# Side-chain changes in a minibinder against a Pedobacter protein

Target, a lysidine-tRNA(Ile) synthetase C-terminal domain-containing protein from Pedobacter sp.: MINRDYLVIVDKNNDGISNQFIHPSTKSVFFGKDEFALSFSTEIKFEANQNKAFVNADKLIFPLILRNWQNGDKFIPLGMRQPKKVSDFFIDEKVPLHLKASTAILINGNGDIIWIAGMRQDNRYKLTTATKKVAIFELKKK

Starting binder, 68 residues: MNKTKISVKDFIFMLRNSKDGDFIDYDSYDIILESDSPEVIAELQKALSKFKLVLEREGGKLYIRKKR

Predicted complex (target, then binder):
Amino acid sequence: MINRDYLVIVDKNNDGISNQFIHPSTKSVFFGKDEFALSFSTEIKFEANQNKAFVNADKLIFPLILRNWQNGDKFIPLGMRQPKKVSDFFIDEKVPLHLKASTAILINGNGDIIWIAGMRQDNRYKLTTATKKVAIFELKKK
Amino acid sequence: MNKTKISVKDFIFMLRNSKDGDFIDYDSYDIILESDSPEVIAELQKALSKFKLVLEREGGKLYIRKKR
């Protein structure tokens, strides 16, 4: 009944950030001032970089959604087995308050969080020995 | 031009799990209902009543705002 009806949230000070959709052909999108790039690789490797996520592309359901985090959002941080509220994650990681407001969340087509952009990947989307294709997301802060 | 959407269902969930509805800064953001369904309006008004929030019609749009 009401799960298909929406509220639109608009920043009164001209700083509203709208959801972005990511398709397989997307090279990059802007979310506010930040640029998010997408590429694919069949080489199964990663690098340590908080601004990149190396994601099991075999699990992606397009279109993906890039949006602001919301109260009640949960994910399973990389290396953990249990869900954690994103709000609690921000507290535990001591994220400054104003950065919380600008934090982008990458969402799979099934509603799962894939990545707290610039911070932590969801454990369900990590690379494994069974991974055939890697999706590489890069946050390019401006 | 940059706008965020949240479902009415998700908004009500967040409201009920918040302290005083403080997960959005109502002074910095307009929150506009994209529905004319009487059932959605009634459900939303019921949820808002517990948090000193109201639906206000302005310029043909329905806004969630702090009750003054």

The site centered on the target strand from Tyr6 to Val10. The binder's first and second strands formed backbone hydrogen bonds with it, while binder Ile6, Phe11, Ile31 and Leu33 packed against target Leu7. All complexes were modeled, so both structures and binding outcomes are predictions, not measurements.

Each variant was compared with the template, the best design up to that point. Residues belong to the binder unless marked as the target's.

## Leu6, Pro7, Tyr11 and Ser42

With leucine in place of Ile6, proline of Ser7, tyrosine of Phe11 and serine of Ala42, predicted binding was preserved. Leu6 kept its backbone bond to target Leu7 but packed on target Ile9 and Phe21 instead, trading one hydrophobic contact for others. Pro7 added target His23, and Tyr11 still met target Leu7. The template stayed.

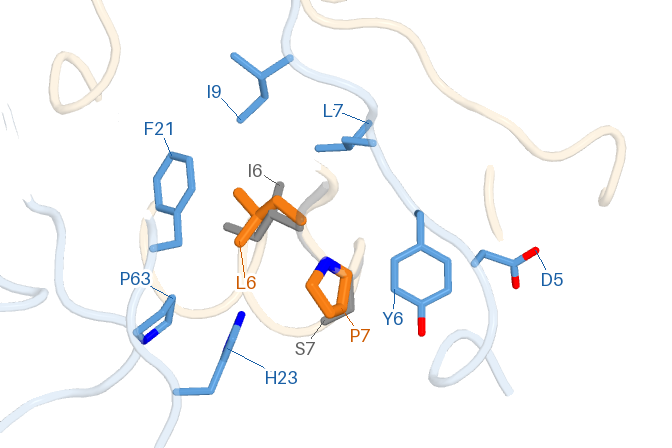
Leu6 and Pro7 with target Leu7, Ile9, Phe21 and His23 (old side chains gray, new ones orange, target blue). Dashes in these pictures mark polar contacts in a single prediction; the text counts only contacts that most of the models share.

## Tyr5, Ile8, Glu13 and Lys34

Tyrosine in place of Lys5, isoleucine of Val8, glutamate of Phe13 and lysine of Glu34 gave a predicted affinity gain and became the template. Tyr5 and Lys34 both packed on target Tyr6 and Val8, which an aromatic ring and a long aliphatic chain may cover well. Ile8 lost a backbone bond to target Asp5, and Glu13 made no steady contact. No single change could be credited.

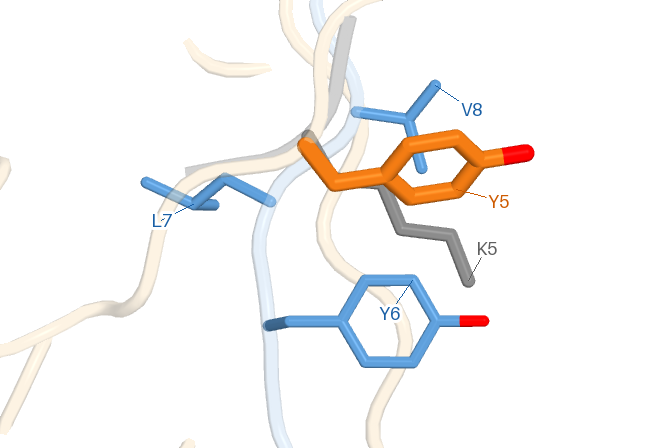
Tyr5 with target Tyr6, Leu7 and Val8.

## His6, Asp14 and Tyr37

With histidine in place of Ile6, aspartate of Met14 and tyrosine of Ser37, the variant was predicted to perform on par with the template, which stayed. The pose shifted: His6 left the target strand for target Ile61, and Asp14 lost the methionine's packing on target Phe21 and Pro63. New Tyr37 contacts with target Asn3 and Asp5 may have compensated.

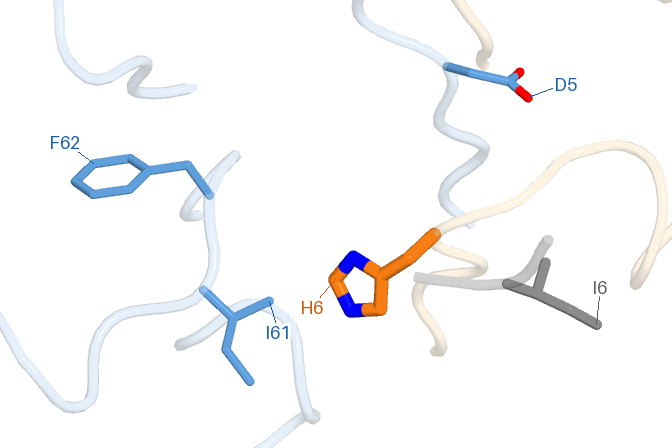
His6 with target Asp5, Ile61 and Phe62.

## Tyr30, Asp35 and Phe44

Tyrosine in place of Asp30, aspartate of Ser35 and phenylalanine of Leu44 seemed to diminish predicted affinity sharply, leaving no reliable pose. Tyrosine could not keep the salt bridge from Asp30 to target Lys12. Ser35 had hydrogen-bonded to target Asp5, which an aspartate would probably repel.

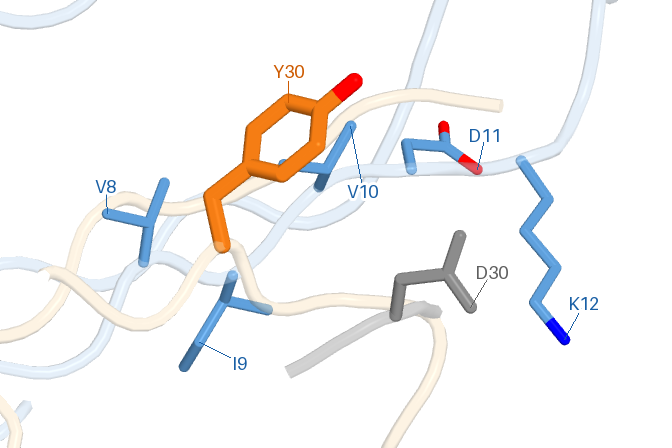
Tyr30, overlaid on the template's pose, with target Val10 and Lys12.

## His11, Ala31 and Ile40

With histidine in place of Phe11, alanine of Ile31 and isoleucine of Val40, predicted binding was greatly diminished and the pose uncertain. Phe11 and Ile31, in the first helix and second strand, had covered target Leu7. Polar or smaller replacements plausibly weakened that hydrophobic cluster.

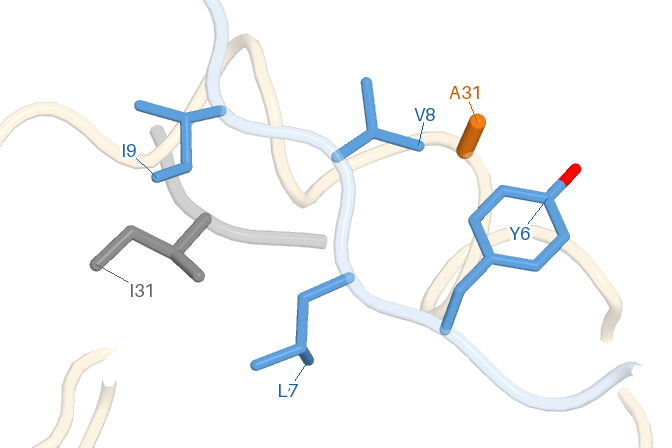
Ala31, overlaid on the template's pose, with target Leu7 and Ile9.

## Asn8, Ala23 and Phe33

Asparagine in place of Ile8, alanine of Phe23 and phenylalanine of Leu33 gave a predicted affinity loss, without a dependable pose. Asparagine may have replaced the packing of Ile8 on target Asp5 and Tyr6 poorly, and Phe33 may have crowded target Leu7.

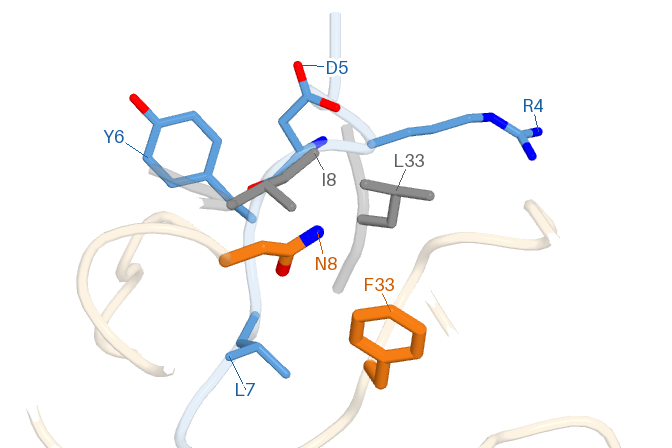
Asn8 and Phe33 with target Asp5, Tyr6 and Leu7.

## Ile4, Phe24 and Val37

With isoleucine in place of Thr4, phenylalanine of Ile24 and valine of Ser37, the variant was predicted to perform worse than the template. Thr4 had packed on target Phe21 and Ile24 on target Ile9, but no trustworthy pose showed which change mattered.

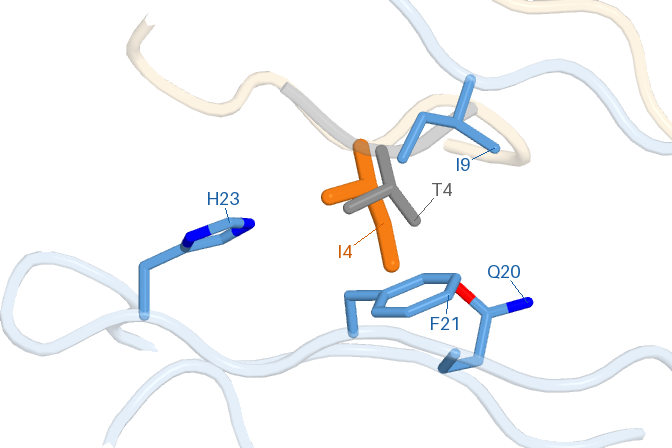
Ile4, overlaid on the template's pose, with target Ile9 and Phe21.

## Asn4, His8 and Gln27

Asparagine in place of Thr4, histidine of Ile8 and glutamine of Asp27 seemed to diminish predicted affinity. The pose was unresolved. Asp27 had only grazed target Lys12, so disturbed pairing at position 4 with target Ile9, or poorer packing at position 8, looked likelier causes.

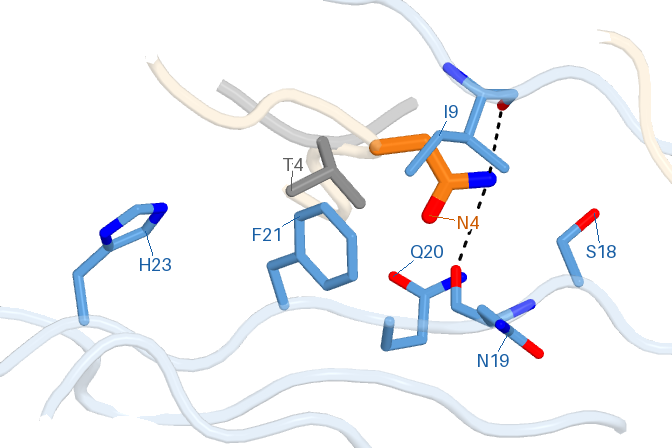
Asn4 with target Ile9, Asn19 and Phe21.

## Gln4, Gln6, Tyr14 and Asn35

With glutamine in place of both Thr4 and Ile6, tyrosine of Met14 and asparagine of Ser35, predicted binding fell steeply and no pose was well supported. The glutamines put long polar chains where the first strand had met hydrophobic target Leu7, Ile9 and Phe21, a possible mismatch.

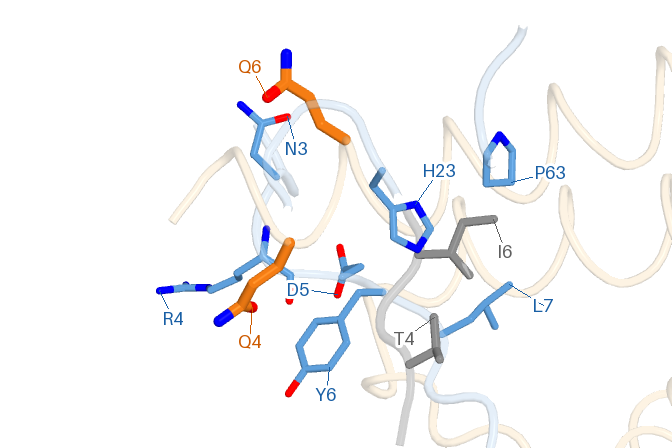
Gln4 and Gln6, overlaid on the template's pose, with target Tyr6, Leu7 and His23.

## Ser31, Leu34 and Ala37

Serine in place of Ile31, leucine of Lys34 and alanine of Ser37 gave a predicted affinity loss and an uncertain pose. Like alanine, serine was probably too small to cover target Leu7 and Ile9. Leu34 also replaced a contact partner of target Tyr6 and Val8.

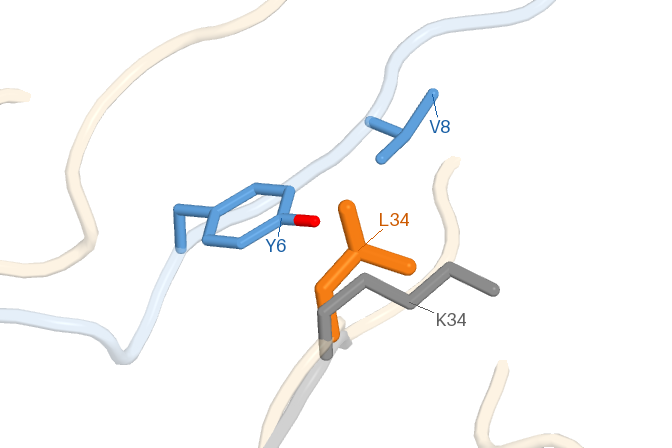
Leu34, overlaid on the template's pose, with target Tyr6 and Val8.

## Leu2, Arg3, Asn5 and Ile33

With leucine in place of Asn2, arginine of Lys3, asparagine of Tyr5 and isoleucine of Leu33, the variant was predicted to match the template, which stayed. Leu2 traded a hydrogen bond to target Ser18 for packing on target Ile17 and Ser18. Arg3 added target Val10, perhaps offsetting the loss of target Val8 by Asn5. Ile33 retained target Leu7.

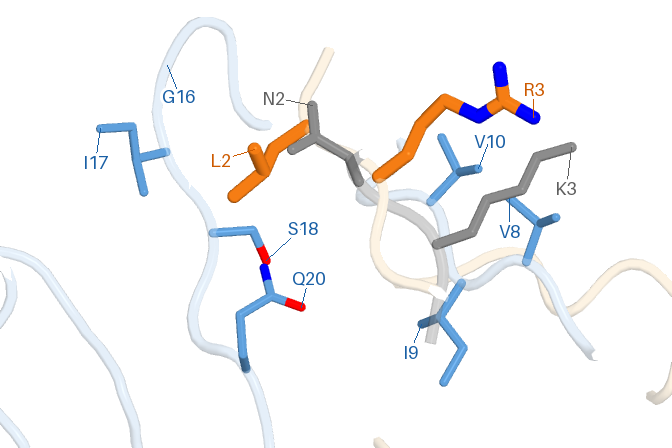
Leu2 and Arg3 with target Val8, Val10, Ile17 and Ser18.

## Ile3, Phe24 and Val29

Isoleucine in place of Lys3, phenylalanine of Ile24 and valine of Tyr29 seemed to enhance predicted affinity greatly, and this variant became the template. Phe24 reached beyond target Ile9 to target Asn19 and Phe21, while Val29 kept only target Ile9. Ile3 packed on target Val10, and Asn2 and Ile8 gained backbone bonds to target Asp11 and Asp5. Since Phe24 had earlier accompanied a loss, its ring may have needed the room vacated by Tyr29.

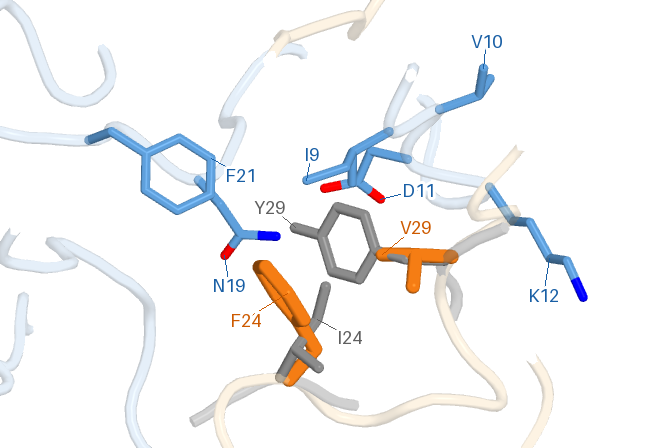
Val29 and Phe24 with target Ile9, Asn19 and Phe21.

## Glu2, Val18, His22 and Val32

With glutamate in place of Asn2, valine of Ser18, histidine of Asp22 and valine of Ile32, predicted binding was greatly diminished. Glu2 lost packing on target Asp11 and Gly16, and brought like charge near that aspartate. Val32 kept its backbone bond, while Val18 and His22 engaged target Asn110 and Arg67. The contacts did not clearly explain so large a loss.

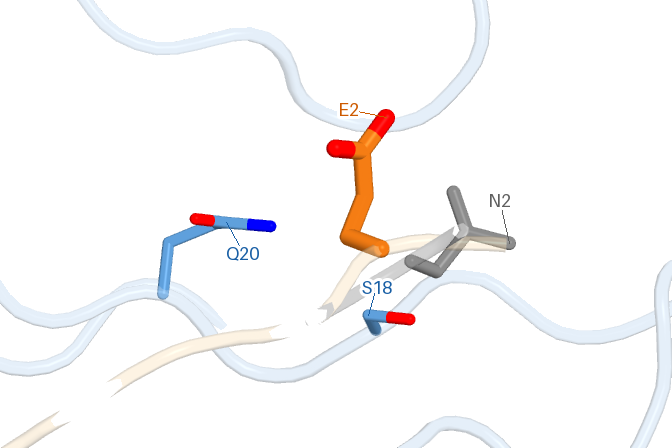
Glu2 with target Ser18 and Gln20.

## Met7, His23 and Asn34

Methionine in place of Ser7, histidine of Phe23 and asparagine of Lys34 gave a large predicted affinity loss. In its loop, His23 gained a hydrogen bond to target Gly109 but lost packing on target Gly111. Asn34 similarly gained a bond to target Arg4 but lost target Val8, and Met7 met target Asn3. The new polar contacts apparently did not repay the lost packing.

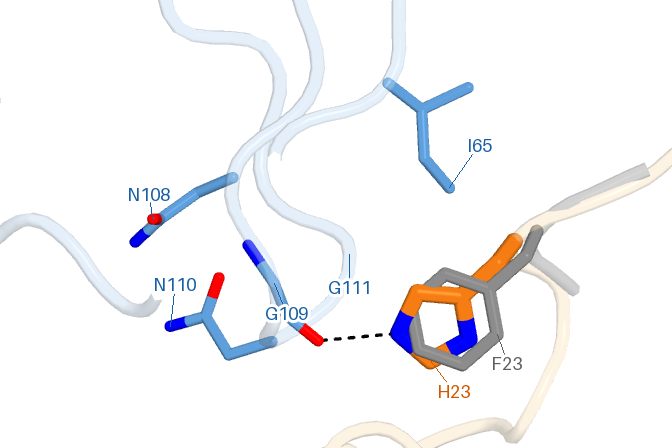
His23 with target Ile65, Gly109, Asn110 and Gly111.

## Met6, Gly10 and Leu31

With methionine in place of Ile6, glycine of Asp10 and leucine of Ile31, the variant was predicted to perform far worse than the template. Met6 and Leu31 kept their contacts, and Met6 added target Ile9. Gly10 lost target Pro63 and may have destabilized the first helix, as glycine often does.

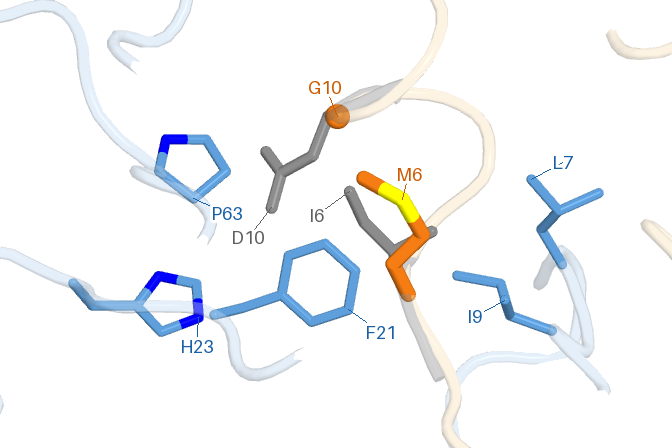
Met6 and Gly10 with target Leu7, Ile9, Phe21 and Pro63.

## Glu23, Glu30 and Met32

Glutamate in place of both Phe23 and Asp30, with methionine in place of Ile32, seemed to diminish predicted affinity sharply. No reliable pose emerged. Glu23 put charge where a ring had covered target Ile65, and Glu30, although still acidic, may have fitted target Lys12 less well.

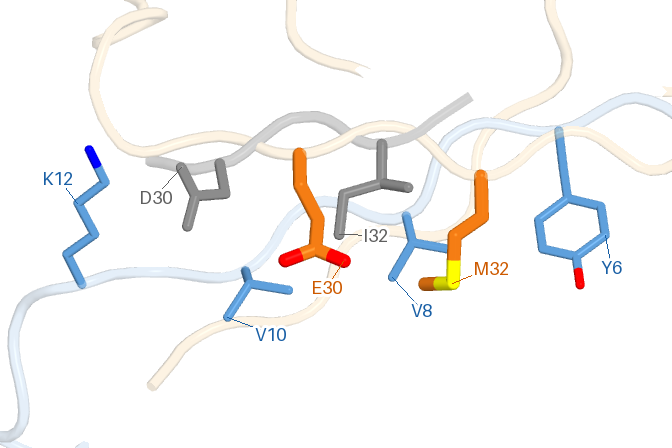
Met32 and Glu30, overlaid on the template's pose, with target Val8, Val10 and Lys12.

## Ser4, Leu6 and His13

With serine in place of Thr4, leucine of Ile6 and histidine of Glu13, predicted binding was enhanced, and the changes were kept. Ser4 held its backbone bond to target Ile9 but gave up packing, while Leu6 covered target Ile9 and Phe21. His13 reached target Ile61, and Met14 gained target Gly109. Leu6 had also appeared in a neutral variant, so the gain may have depended on the combination.

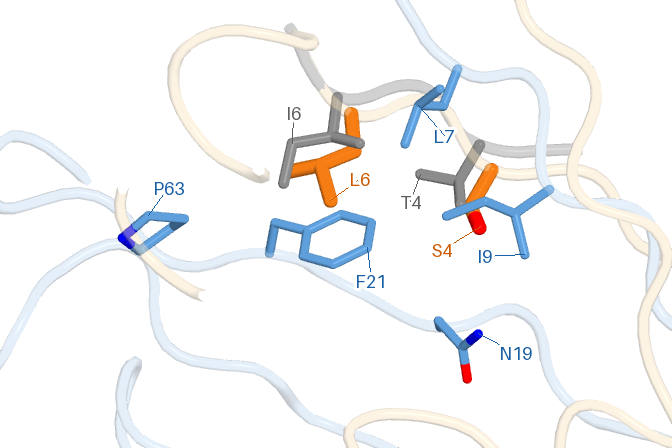
Leu6 and Ser4 with target Leu7, Ile9 and Phe21.

## The resulting design

That variant was the best overall, with a confidently modeled interface and far better predicted binding than the start.

Final binder: MNISYLSIKDFIHMLRNSKDGDFFDYDSVDIILKSDSPEVIAELQKALSKFKLVLEREGGKLYIRKKR

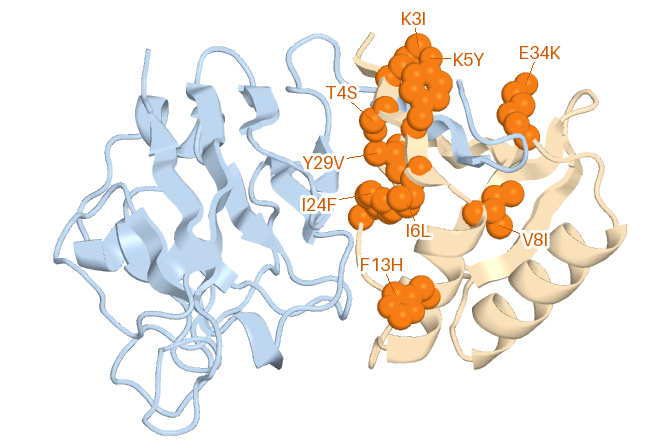
The final complex, with the target pale blue, the binder pale orange and side chains differing from the start as orange spheres.

## What the target favored

The predictions favored backbone pairing along the target from Asp5 to Lys12, carried by binder positions 2, 4, 6, 8, 28, 30, 32 and 34. They favored hydrophobic cover for target Leu7, Ile9 and Phe21: leucine at 6, isoleucine at 8 and 31, phenylalanine at 11, and Phe24 together with Val29. Tyr5 and Lys34 covered target Tyr6 and Val8, while Met14 and Phe23 covered target Ile65. Among polar contacts, Asp30 suited target Lys12 and Ser35 suited target Asp5.

The predictions argued against shrinking Ile31, replacing Phe23 or Asp30, polar residues at 8, side chains larger than threonine at 4, glycine in the first helix, and added negative charge near target Asp5 or Asp11. Every variant combined several changes, so these preferences remained inferences.